A glutamate on one of the target's helices lies at the middle of this site, ringed by antibody loops and flanked by a proline-rich loop and a hydrophobic patch. The target is a DUF59 domain-containing protein from a Candidatus Woesearchaeota archaeon, and the binder is an antibody Fv. All structures and outcomes here are computed predictions, which real binding may not follow.

Target sequence: MISKKELIEIFEDVIDPEINIDIWTMGLIYDYKIEKDRVWIKMTFTTPTCPFGPELIEEIKSKVLNKGLEFCDIDITFEPPWKPSEDLKEMLGIVD

Starting design: VH: EVQLQQSGTVLARPGASVKMSCEASGYDSTYRFMHWVKQRPGQGLEWIGAINRKYGGTSYIQKFKGKAKLTAVTSTTSVYMELSSLTNEDSAVYYCTLFIFKHGEAYWGQGTLVTVSA VL: EIVLTQSPVTLSVTPGDSVSLSCRASRDVFIYLHWFQQTSHESPRLLIKYMFQQSSGIPSRFSGSGSGTDFTLSINSVETEDFGMYFCQQLITFPYTFGGGTKLEIK

A model of the two together, with the target as the first chain:
Amino acid sequence: MISKKELIEIFEDVIDPEINIDIWTMGLIYDYKIEKDRVWIKMTFTTPTCPFGPELIEEIKSKVLNKGLEFCDIDITFEPPWKPSEDLKEMLGIVD
Amino acid sequence: EVQLQQSGTVLARPGASVKMSCEASGYDSTYRFMHWVKQRPGQGLEWIGAINRKYGGTSYIQKFKGKAKLTAVTSTTSVYMELSSLTNEDSAVYYCTLFIFKHGEAYWGQGTLVTVSA
Amino acid sequence: EIVLTQSPVTLSVTPGDSVSLSCRASRDVFIYLHWFQQTSHESPRLLIKYMFQQSSGIPSRFSGSGSGTDFTLSINSVETEDFGMYFCQQLITFPYTFGGGTKLEIK
């Protein structure tokens, strides 16, 4: 069984290749559920047309399965549409 | 150039096991999933499963759990698939594939023909 | 598991005809659908990536379109080298399932 801390550390180790910031800090993880032999993850991408989406999914699955879990289920959603937090806007130099 | 080189044709009897290999070159596939696909003569493509070379993590479609076993050796660029308890239904070409999503590239090995006959 | 349903199973046409091949997903796969061509006993060839983008070296007569669940491969003016099998594959999540295929054959 993976711990909440271990799962968040995995998310912090997965870097969005366009922005070069981890997917946890970016707020791409909307929800998750940890069970004895599986993890369910609800997440998004920065846009519905992100070409790197499957690569991110494969990296997450790889790291989760490496912890000895039997399944890693990932649900992708764009509801709500992703938008950067105020902290992230400052990190990226985005001015509204 | 990315190339996936697969092991040669296998002739086997029912009930036996076979182990085949796929070796990637021209790309550092260490942290990528290598995927396996079955195609029976004149039929469609079936995704079997995938293995991550570095971490050894595997995923299988339900139909192939217990039939296929994927392994990797971290000191090489090779991955392996073992098929057990062979039947005539296992006679097929088996492809390994690699996806590089940054550019939307898909690479296929040349295929390994497995023939199961009495 | 995401089921991809391709139709028709077989499509018989004369060279020069324009055709559309359908792939329908059992749930939203967004843009993460590829189309492959297999015209010989060789490995499949990537035609269309991410729903609508032509792979490198693919003739302009091949195009893709669709929504998150309904996808179309269009071939404008079929040429003799185009006869063979066409498969869709979703790449949003494991297992990376394929459609059953459409056979494009000469009438």

Numbering is sequential along each chain. Residues marked heavy or light belong to the antibody, and all others, including that central Glu58, belong to the target. Each variant is compared with the parent sequence, the best design up to that point.

Q: What happens with heavy Phe33→Ser and heavy Lys102→Trp?

A: The modelled interaction gets weaker. In the parent sequence, heavy Phe33 rests against Glu58 and Ser62, and heavy Lys102 against Phe52. The variant cannot be placed reliably. Serine may leave the helix uncovered, or tryptophan may crowd the loop.

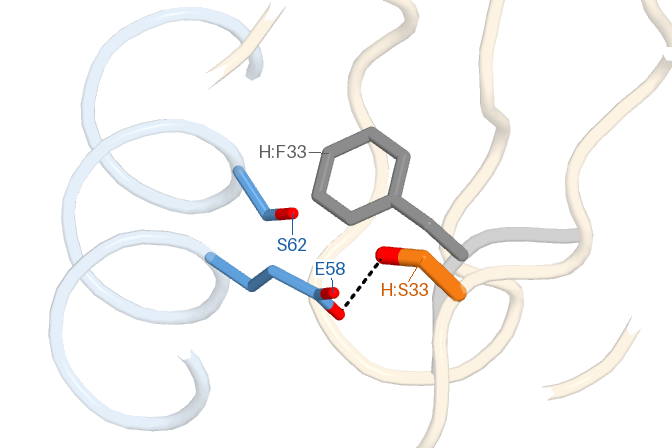
Heavy Phe33→Ser beside Glu58 and Ser62, with the old side chain gray, the new one orange and target residues blue. Dashes in these pictures mark polar contacts in a single prediction; the text follows the consensus of the predictions, so the two can differ.

Q: How does light Leu91→Trp fare?

A: It is expected to be a weaker binder. Light Leu91, in CDR-L3, only grazes Pro54. Tryptophan leaves the binding arrangement uncertain, so that slight contact may not mean there is room for a large ring.

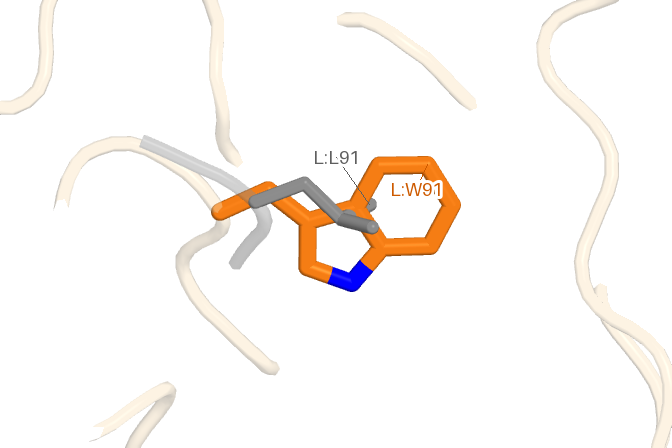
Light Leu91→Trp, with no target residue near enough to draw.

Q: What about heavy Arg32→Asn with light Ile31→Leu?

A: The predicted interaction weakens. Heavy Arg32 forms a salt bridge with Glu55, and light Ile31 leans on Thr49. No dependable complex emerges for the variant. Neutral asparagine cannot keep the charge pair, though leucine's different branching could also matter.

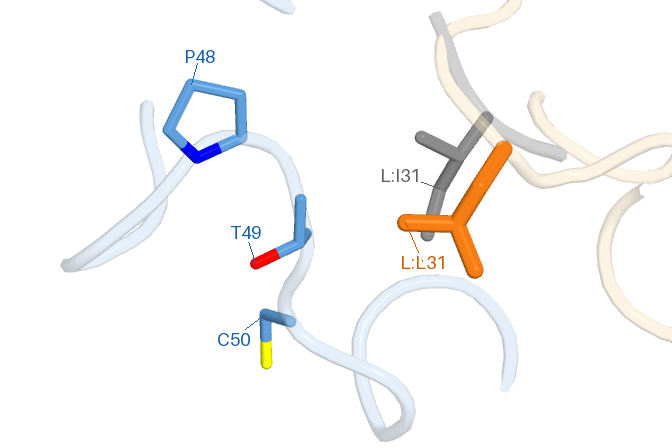
Light Ile31→Leu near Pro48, Thr49 and Cys50.

Q: What does light Phe30→Leu do?

A: The modelled interaction gets weaker, and the placement becomes uncertain. Light Phe30, in CDR-L1, lies against Ile76 and Phe78. Leucine is also hydrophobic, so the patch probably favors the reach and flat face of the ring.

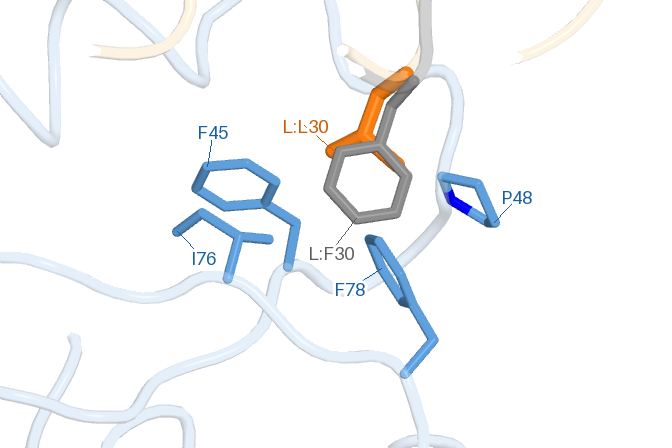
Light Phe30→Leu with Phe45, Pro48, Ile76 and Phe78.

Q: What follows from heavy Phe33→Trp and light Leu91→Ile?

A: This variant is expected to be a stronger binder and becomes the parent sequence. Heavy Trp33 keeps the contacts with Glu58 and Ser62, reaches Lys61, and hydrogen-bonds to the Glu58 backbone, which phenylalanine cannot do. Light Ile91 skims Pro54 as leucine did. The contacts point toward tryptophan, but neither replacement is tested alone.

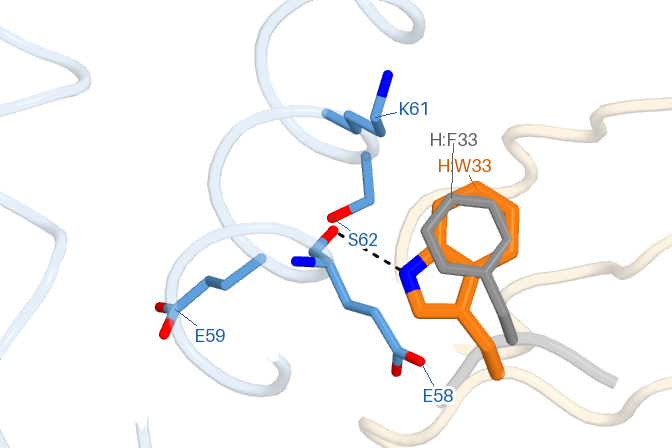
Heavy Phe33→Trp with Glu58, Glu59, Lys61 and Ser62.

Q: How do heavy Tyr55→Trp and light Tyr50→Pro fare together?

A: The modelled interaction gets much weaker. Heavy Tyr55 covers Ser62, Lys63 and Asn66, while light Tyr50 touches Pro51 and hydrogen-bonds to its backbone. The variant finds no convincing placement. Proline cannot donate that bond and may distort CDR-L2, and tryptophan may fit the helix poorly.

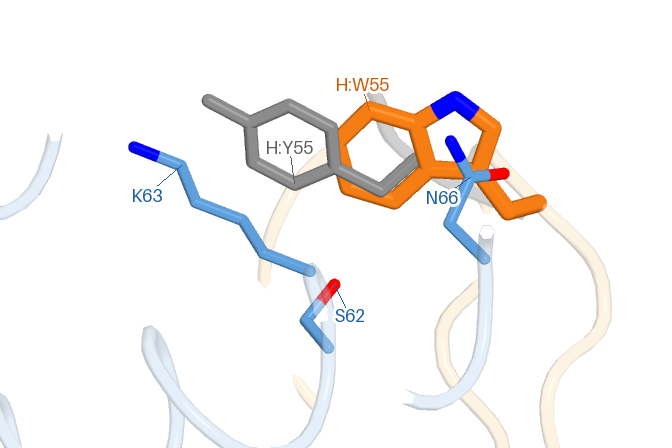
Heavy Tyr55→Trp beside Ser62, Lys63 and Asn66.

Q: What is the effect of light Ile91→Asn?

A: A much weaker binder is expected, with no trustworthy pose. Light Ile91 only brushes Pro54, so its target contact hardly explains this. Since tryptophan also does poorly here, a medium-sized hydrophobic side chain may support the surrounding loops.

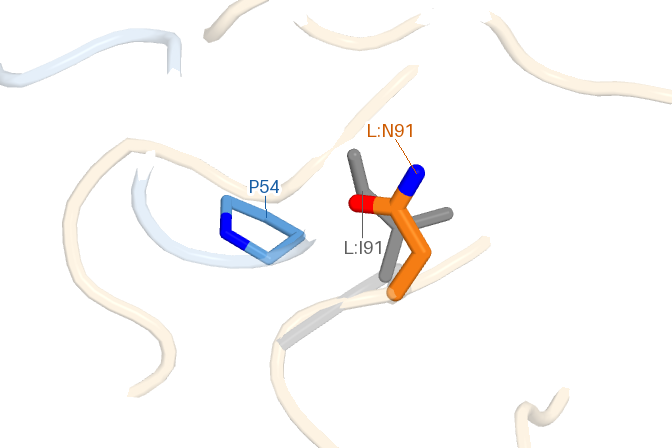
Light Ile91→Asn near Pro54, overlaid on the earlier design's pose.

Q: And light Ile92→Trp?

A: The predicted interaction weakens sharply. Light Ile92 nestles among Phe45, Ile57 and Ile76. The tryptophan variant cannot be positioned with confidence, plausibly because this hydrophobic recess is too small for it.

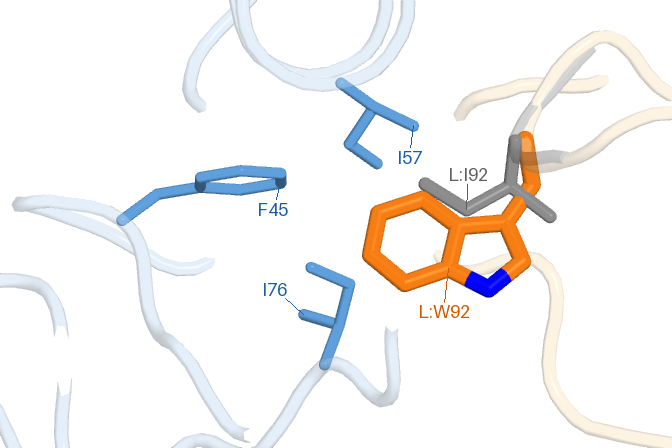
Light Ile92→Trp among Phe45, Ile57 and Ile76, overlaid on the earlier design's pose.

Q: What comes of heavy Phe101→His with light Ile31→Leu?

A: The variant is expected to be a weaker binder. Heavy Phe101, in CDR-H3, spans Pro54, Glu55 and Glu58, and light Ile31 meets Thr49. The new contacts are unresolved. Smaller, more polar histidine may cover the helix less well, but light Leu31 appears in both this variant and an earlier weaker one, so it may contribute.

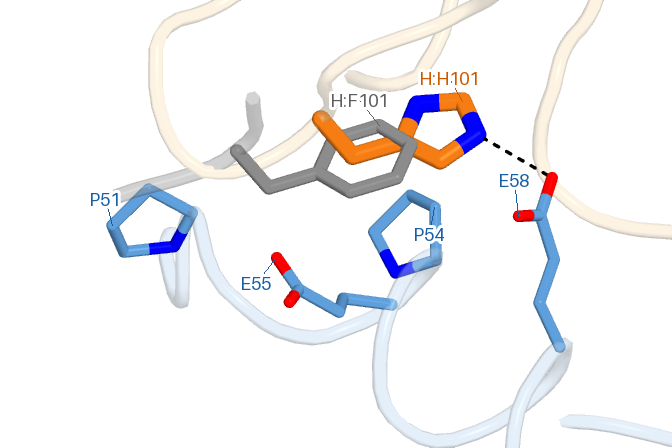
Heavy Phe101→His with Pro51, Pro54, Glu55 and Glu58.

Q: What happens with heavy Lys102→Leu and light Tyr96→Phe?

A: The modelled interaction gets weaker, and the pose is unreliable. Heavy Lys102 now only skirts Phe52 and Glu55, while light Tyr96 hydrogen-bonds to Glu58. Phenylalanine lacks the hydroxyl for that bond, and leucine removes a positive charge near an acidic surface. Either could cost something.

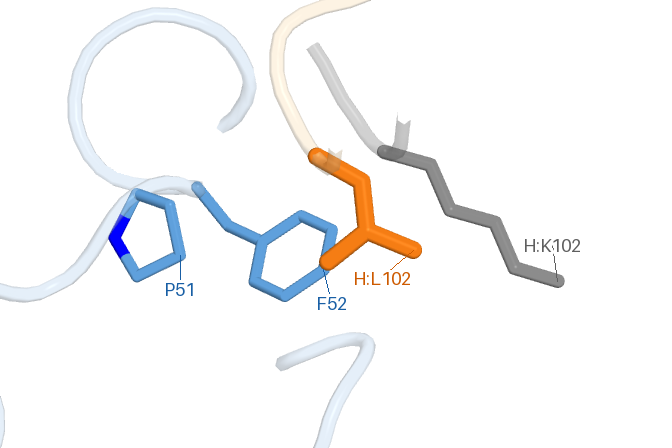
Heavy Lys102→Leu near Pro51 and Phe52, overlaid on the earlier design's pose.

Q: How does light Phe94→Asp fare?

A: It is expected to be a far weaker binder. Light Phe94 lies across Glu58 and Lys61. Aspartate yields no settled complex. It could in principle pair with Lys61, but losing the ring and bringing a negative charge near Glu58 probably outweigh that.

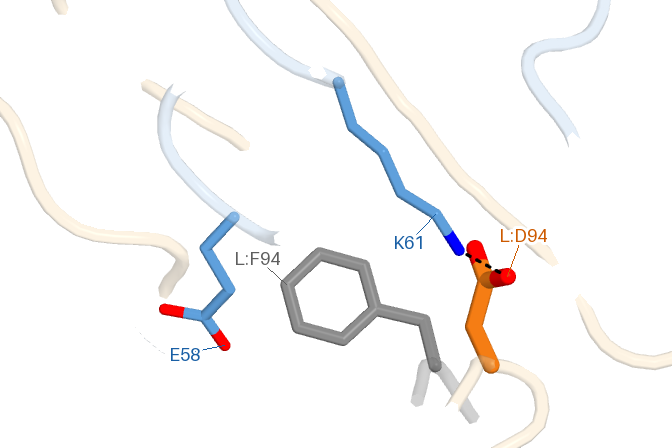
Light Phe94→Asp beside Glu58 and Lys61.

Q: What about light Tyr50→Ser?

A: The modelled interaction weakens, leaving the arrangement in doubt. Serine keeps a hydroxyl but is probably too short to reproduce either tyrosine's hydrogen bond to the Pro51 backbone or its contact with the proline ring.

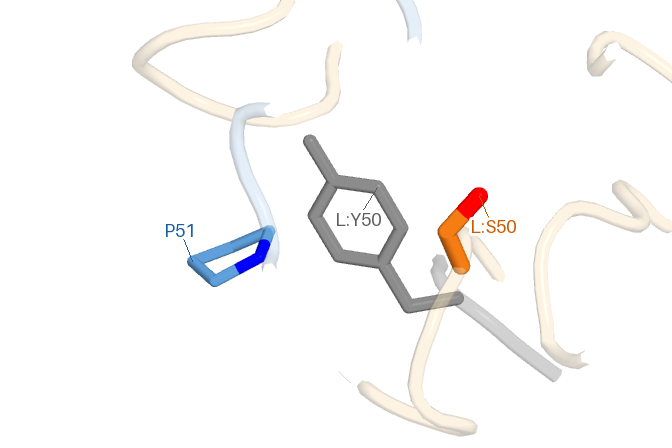
Light Tyr50→Ser beside Pro51.

Q: What do heavy Lys102→Glu and light Phe94→Val do?

A: The predicted interaction gets much weaker, with no reliable placement. Glutamate reverses the charge where heavy Lys102 approaches Phe52 and Glu55, and valine offers Glu58 and Lys61 less surface than light Phe94 does. Repulsion and lost coverage are both plausible.

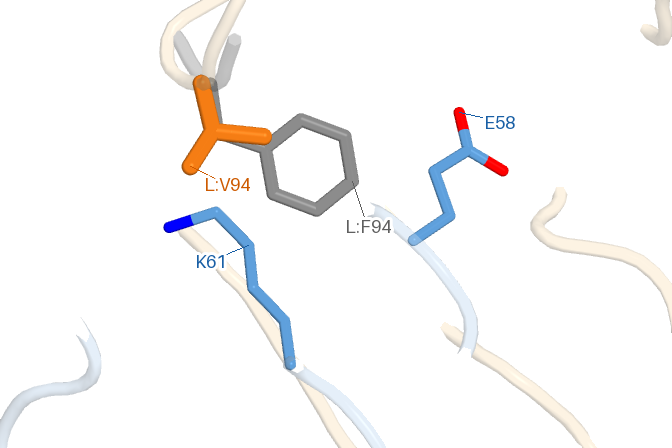
Light Phe94→Val near Glu58 and Lys61, overlaid on the earlier design's pose.

Q: What follows from heavy Gly57→Thr and light Thr93→Asn?

A: The modelled interaction gets much stronger, and both replacements enter the parent sequence. Heavy Gly57 has no consistent target contact, whereas threonine meets Leu65 and Asn66. Light Thr93 just reaches Lys61, whereas asparagine hydrogen-bonds to Lys61 and the Ile74 backbone, as suits an amide that can both accept and donate. Their separate contributions are unknown.

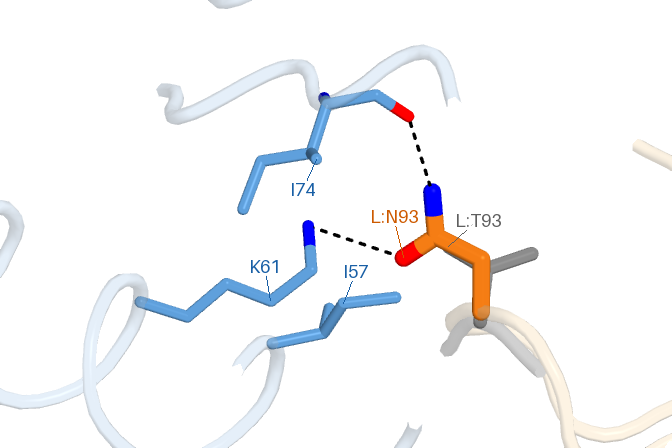
Light Thr93→Asn with Ile57, Lys61 and Ile74.

Q: What is the effect of light Tyr96→Arg?

A: A stronger binder is expected, and this becomes the parent sequence. Tyrosine's hydrogen bond to Glu58 gives way to a salt bridge, with arginine also lying against that residue. Charge complementarity is the likely benefit. Elsewhere, heavy Trp33 gains contact with Leu65, and heavy Phe101 takes over Phe52 from heavy Lys102.

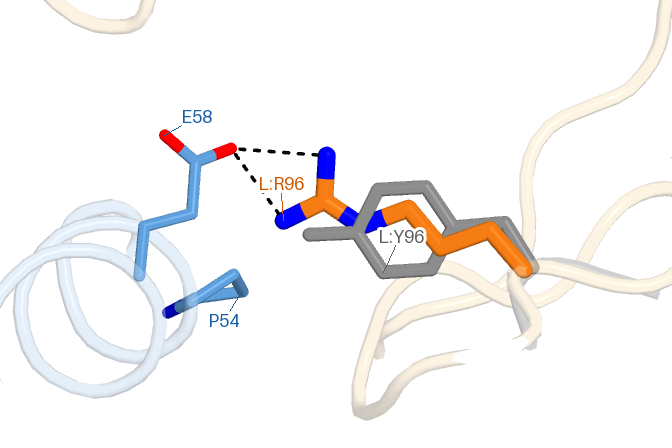
Light Tyr96→Arg with Pro54 and Glu58.

Q: How does heavy Tyr55→Asp fare?

A: The modelled interaction gets far weaker. Tyrosine's coverage of Ser62 and Asn66 is exchanged for a hydrogen bond to Ser62, and heavy Asn52 also bonds to that serine. However, heavy Arg32 loses the salt bridge it now makes with Glu58, and heavy Trp33 loses Lys61 and Leu65. Tyrosine seems to help seat the neighboring loop, which the new bonds do not make up for.

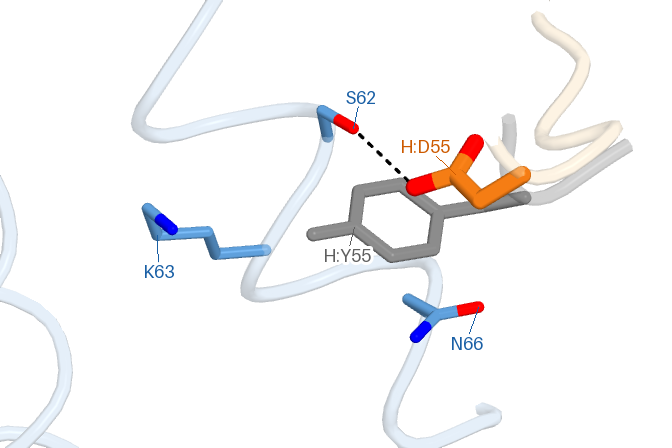
Heavy Tyr55→Asp beside Ser62, Lys63 and Asn66.

Q: What comes of light Gln54→Ser with light Phe94→Met?

A: This variant is expected to be a weaker binder. Neither residue at light position 54 steadily touches the target. Light Met94 gives up Lys61 and only grazes Glu58, while heavy Phe101 and light Arg96 lose their close packing with Glu58. Flexible methionine probably braces this center less well than the ring, although it is not tested alone.

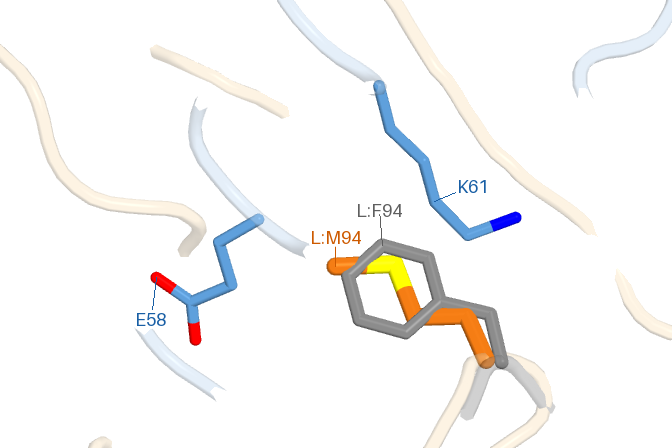
Light Phe94→Met beside Glu58 and Lys61.

Q: What happens when heavy Tyr55→Asp accompanies light Gln53→Glu?

A: The predicted interaction is much weaker. Light position 53 has no lasting target contact before or after. Heavy Asp55 again bonds to Ser62 without covering Asn66, and heavy Arg32 and heavy Trp33 suffer the same losses as before. The aspartate alone seems enough to explain the result.

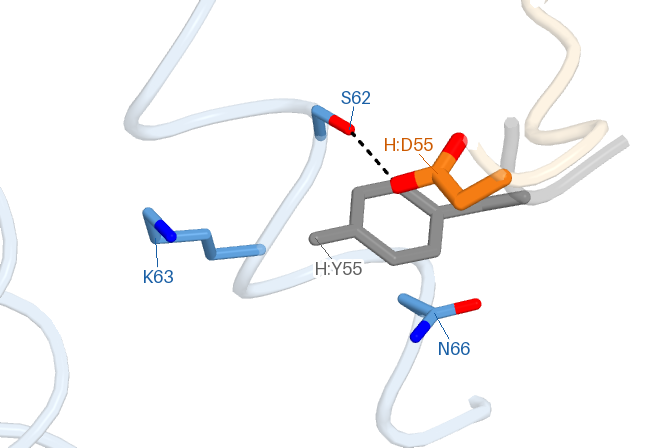
Heavy Tyr55→Asp in this paired variant, with Ser62, Lys63 and Asn66.

The best design overall carries heavy Phe33→Trp and Gly57→Thr, with light Leu91→Ile, Thr93→Asn and Tyr96→Arg. It is expected to be a much stronger binder than the starting design, and its interface is predicted with confidence.

Final design: VH: EVQLQQSGTVLARPGASVKMSCEASGYDSTYRWMHWVKQRPGQGLEWIGAINRKYGTTSYIQKFKGKAKLTAVTSTTSVYMELSSLTNEDSAVYYCTLFIFKHGEAYWGQGTLVTVSA VL: EIVLTQSPVTLSVTPGDSVSLSCRASRDVFIYLHWFQQTSHESPRLLIKYMFQQSSGIPSRFSGSGSGTDFTLSINSVETEDFGMYFCQQIINFPRTFGGGTKLEIK

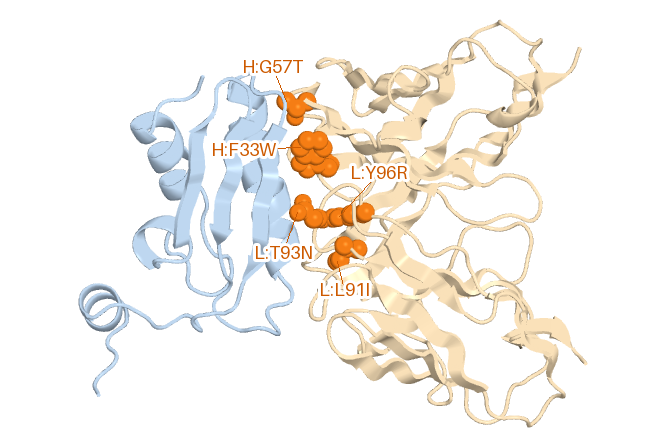
The whole final complex, with the target pale blue, the binder pale orange and side chains that differ from the start as orange spheres.

The predictions favor positive charge and aromatic cover around Glu58. Light Arg96 and heavy Arg32 supply salt bridges, while heavy Trp33, heavy Phe101 and light Phe94 lie along the helix. Farther along, heavy Tyr55 and heavy Thr57 cover Ser62, Leu65 and Asn66, and the amide of light Asn93 links Lys61 with the Ile74 backbone.

On the hydrophobic side, the predictions favor a close fit: a ring at light 30 for Ile76 and Phe78, isoleucine at light 92, and a medium-sized hydrophobic residue at light 91. Light Tyr32, never varied, and light Tyr50 hold the proline-rich loop through ring contacts and hydrogen bonds to the Cys50 and Pro51 backbone.

The predictions disfavor tryptophan at light 91 or 92, asparagine at light 91, aspartate at heavy 55 or light 94, and smaller side chains in place of the rings at light 30 and 50.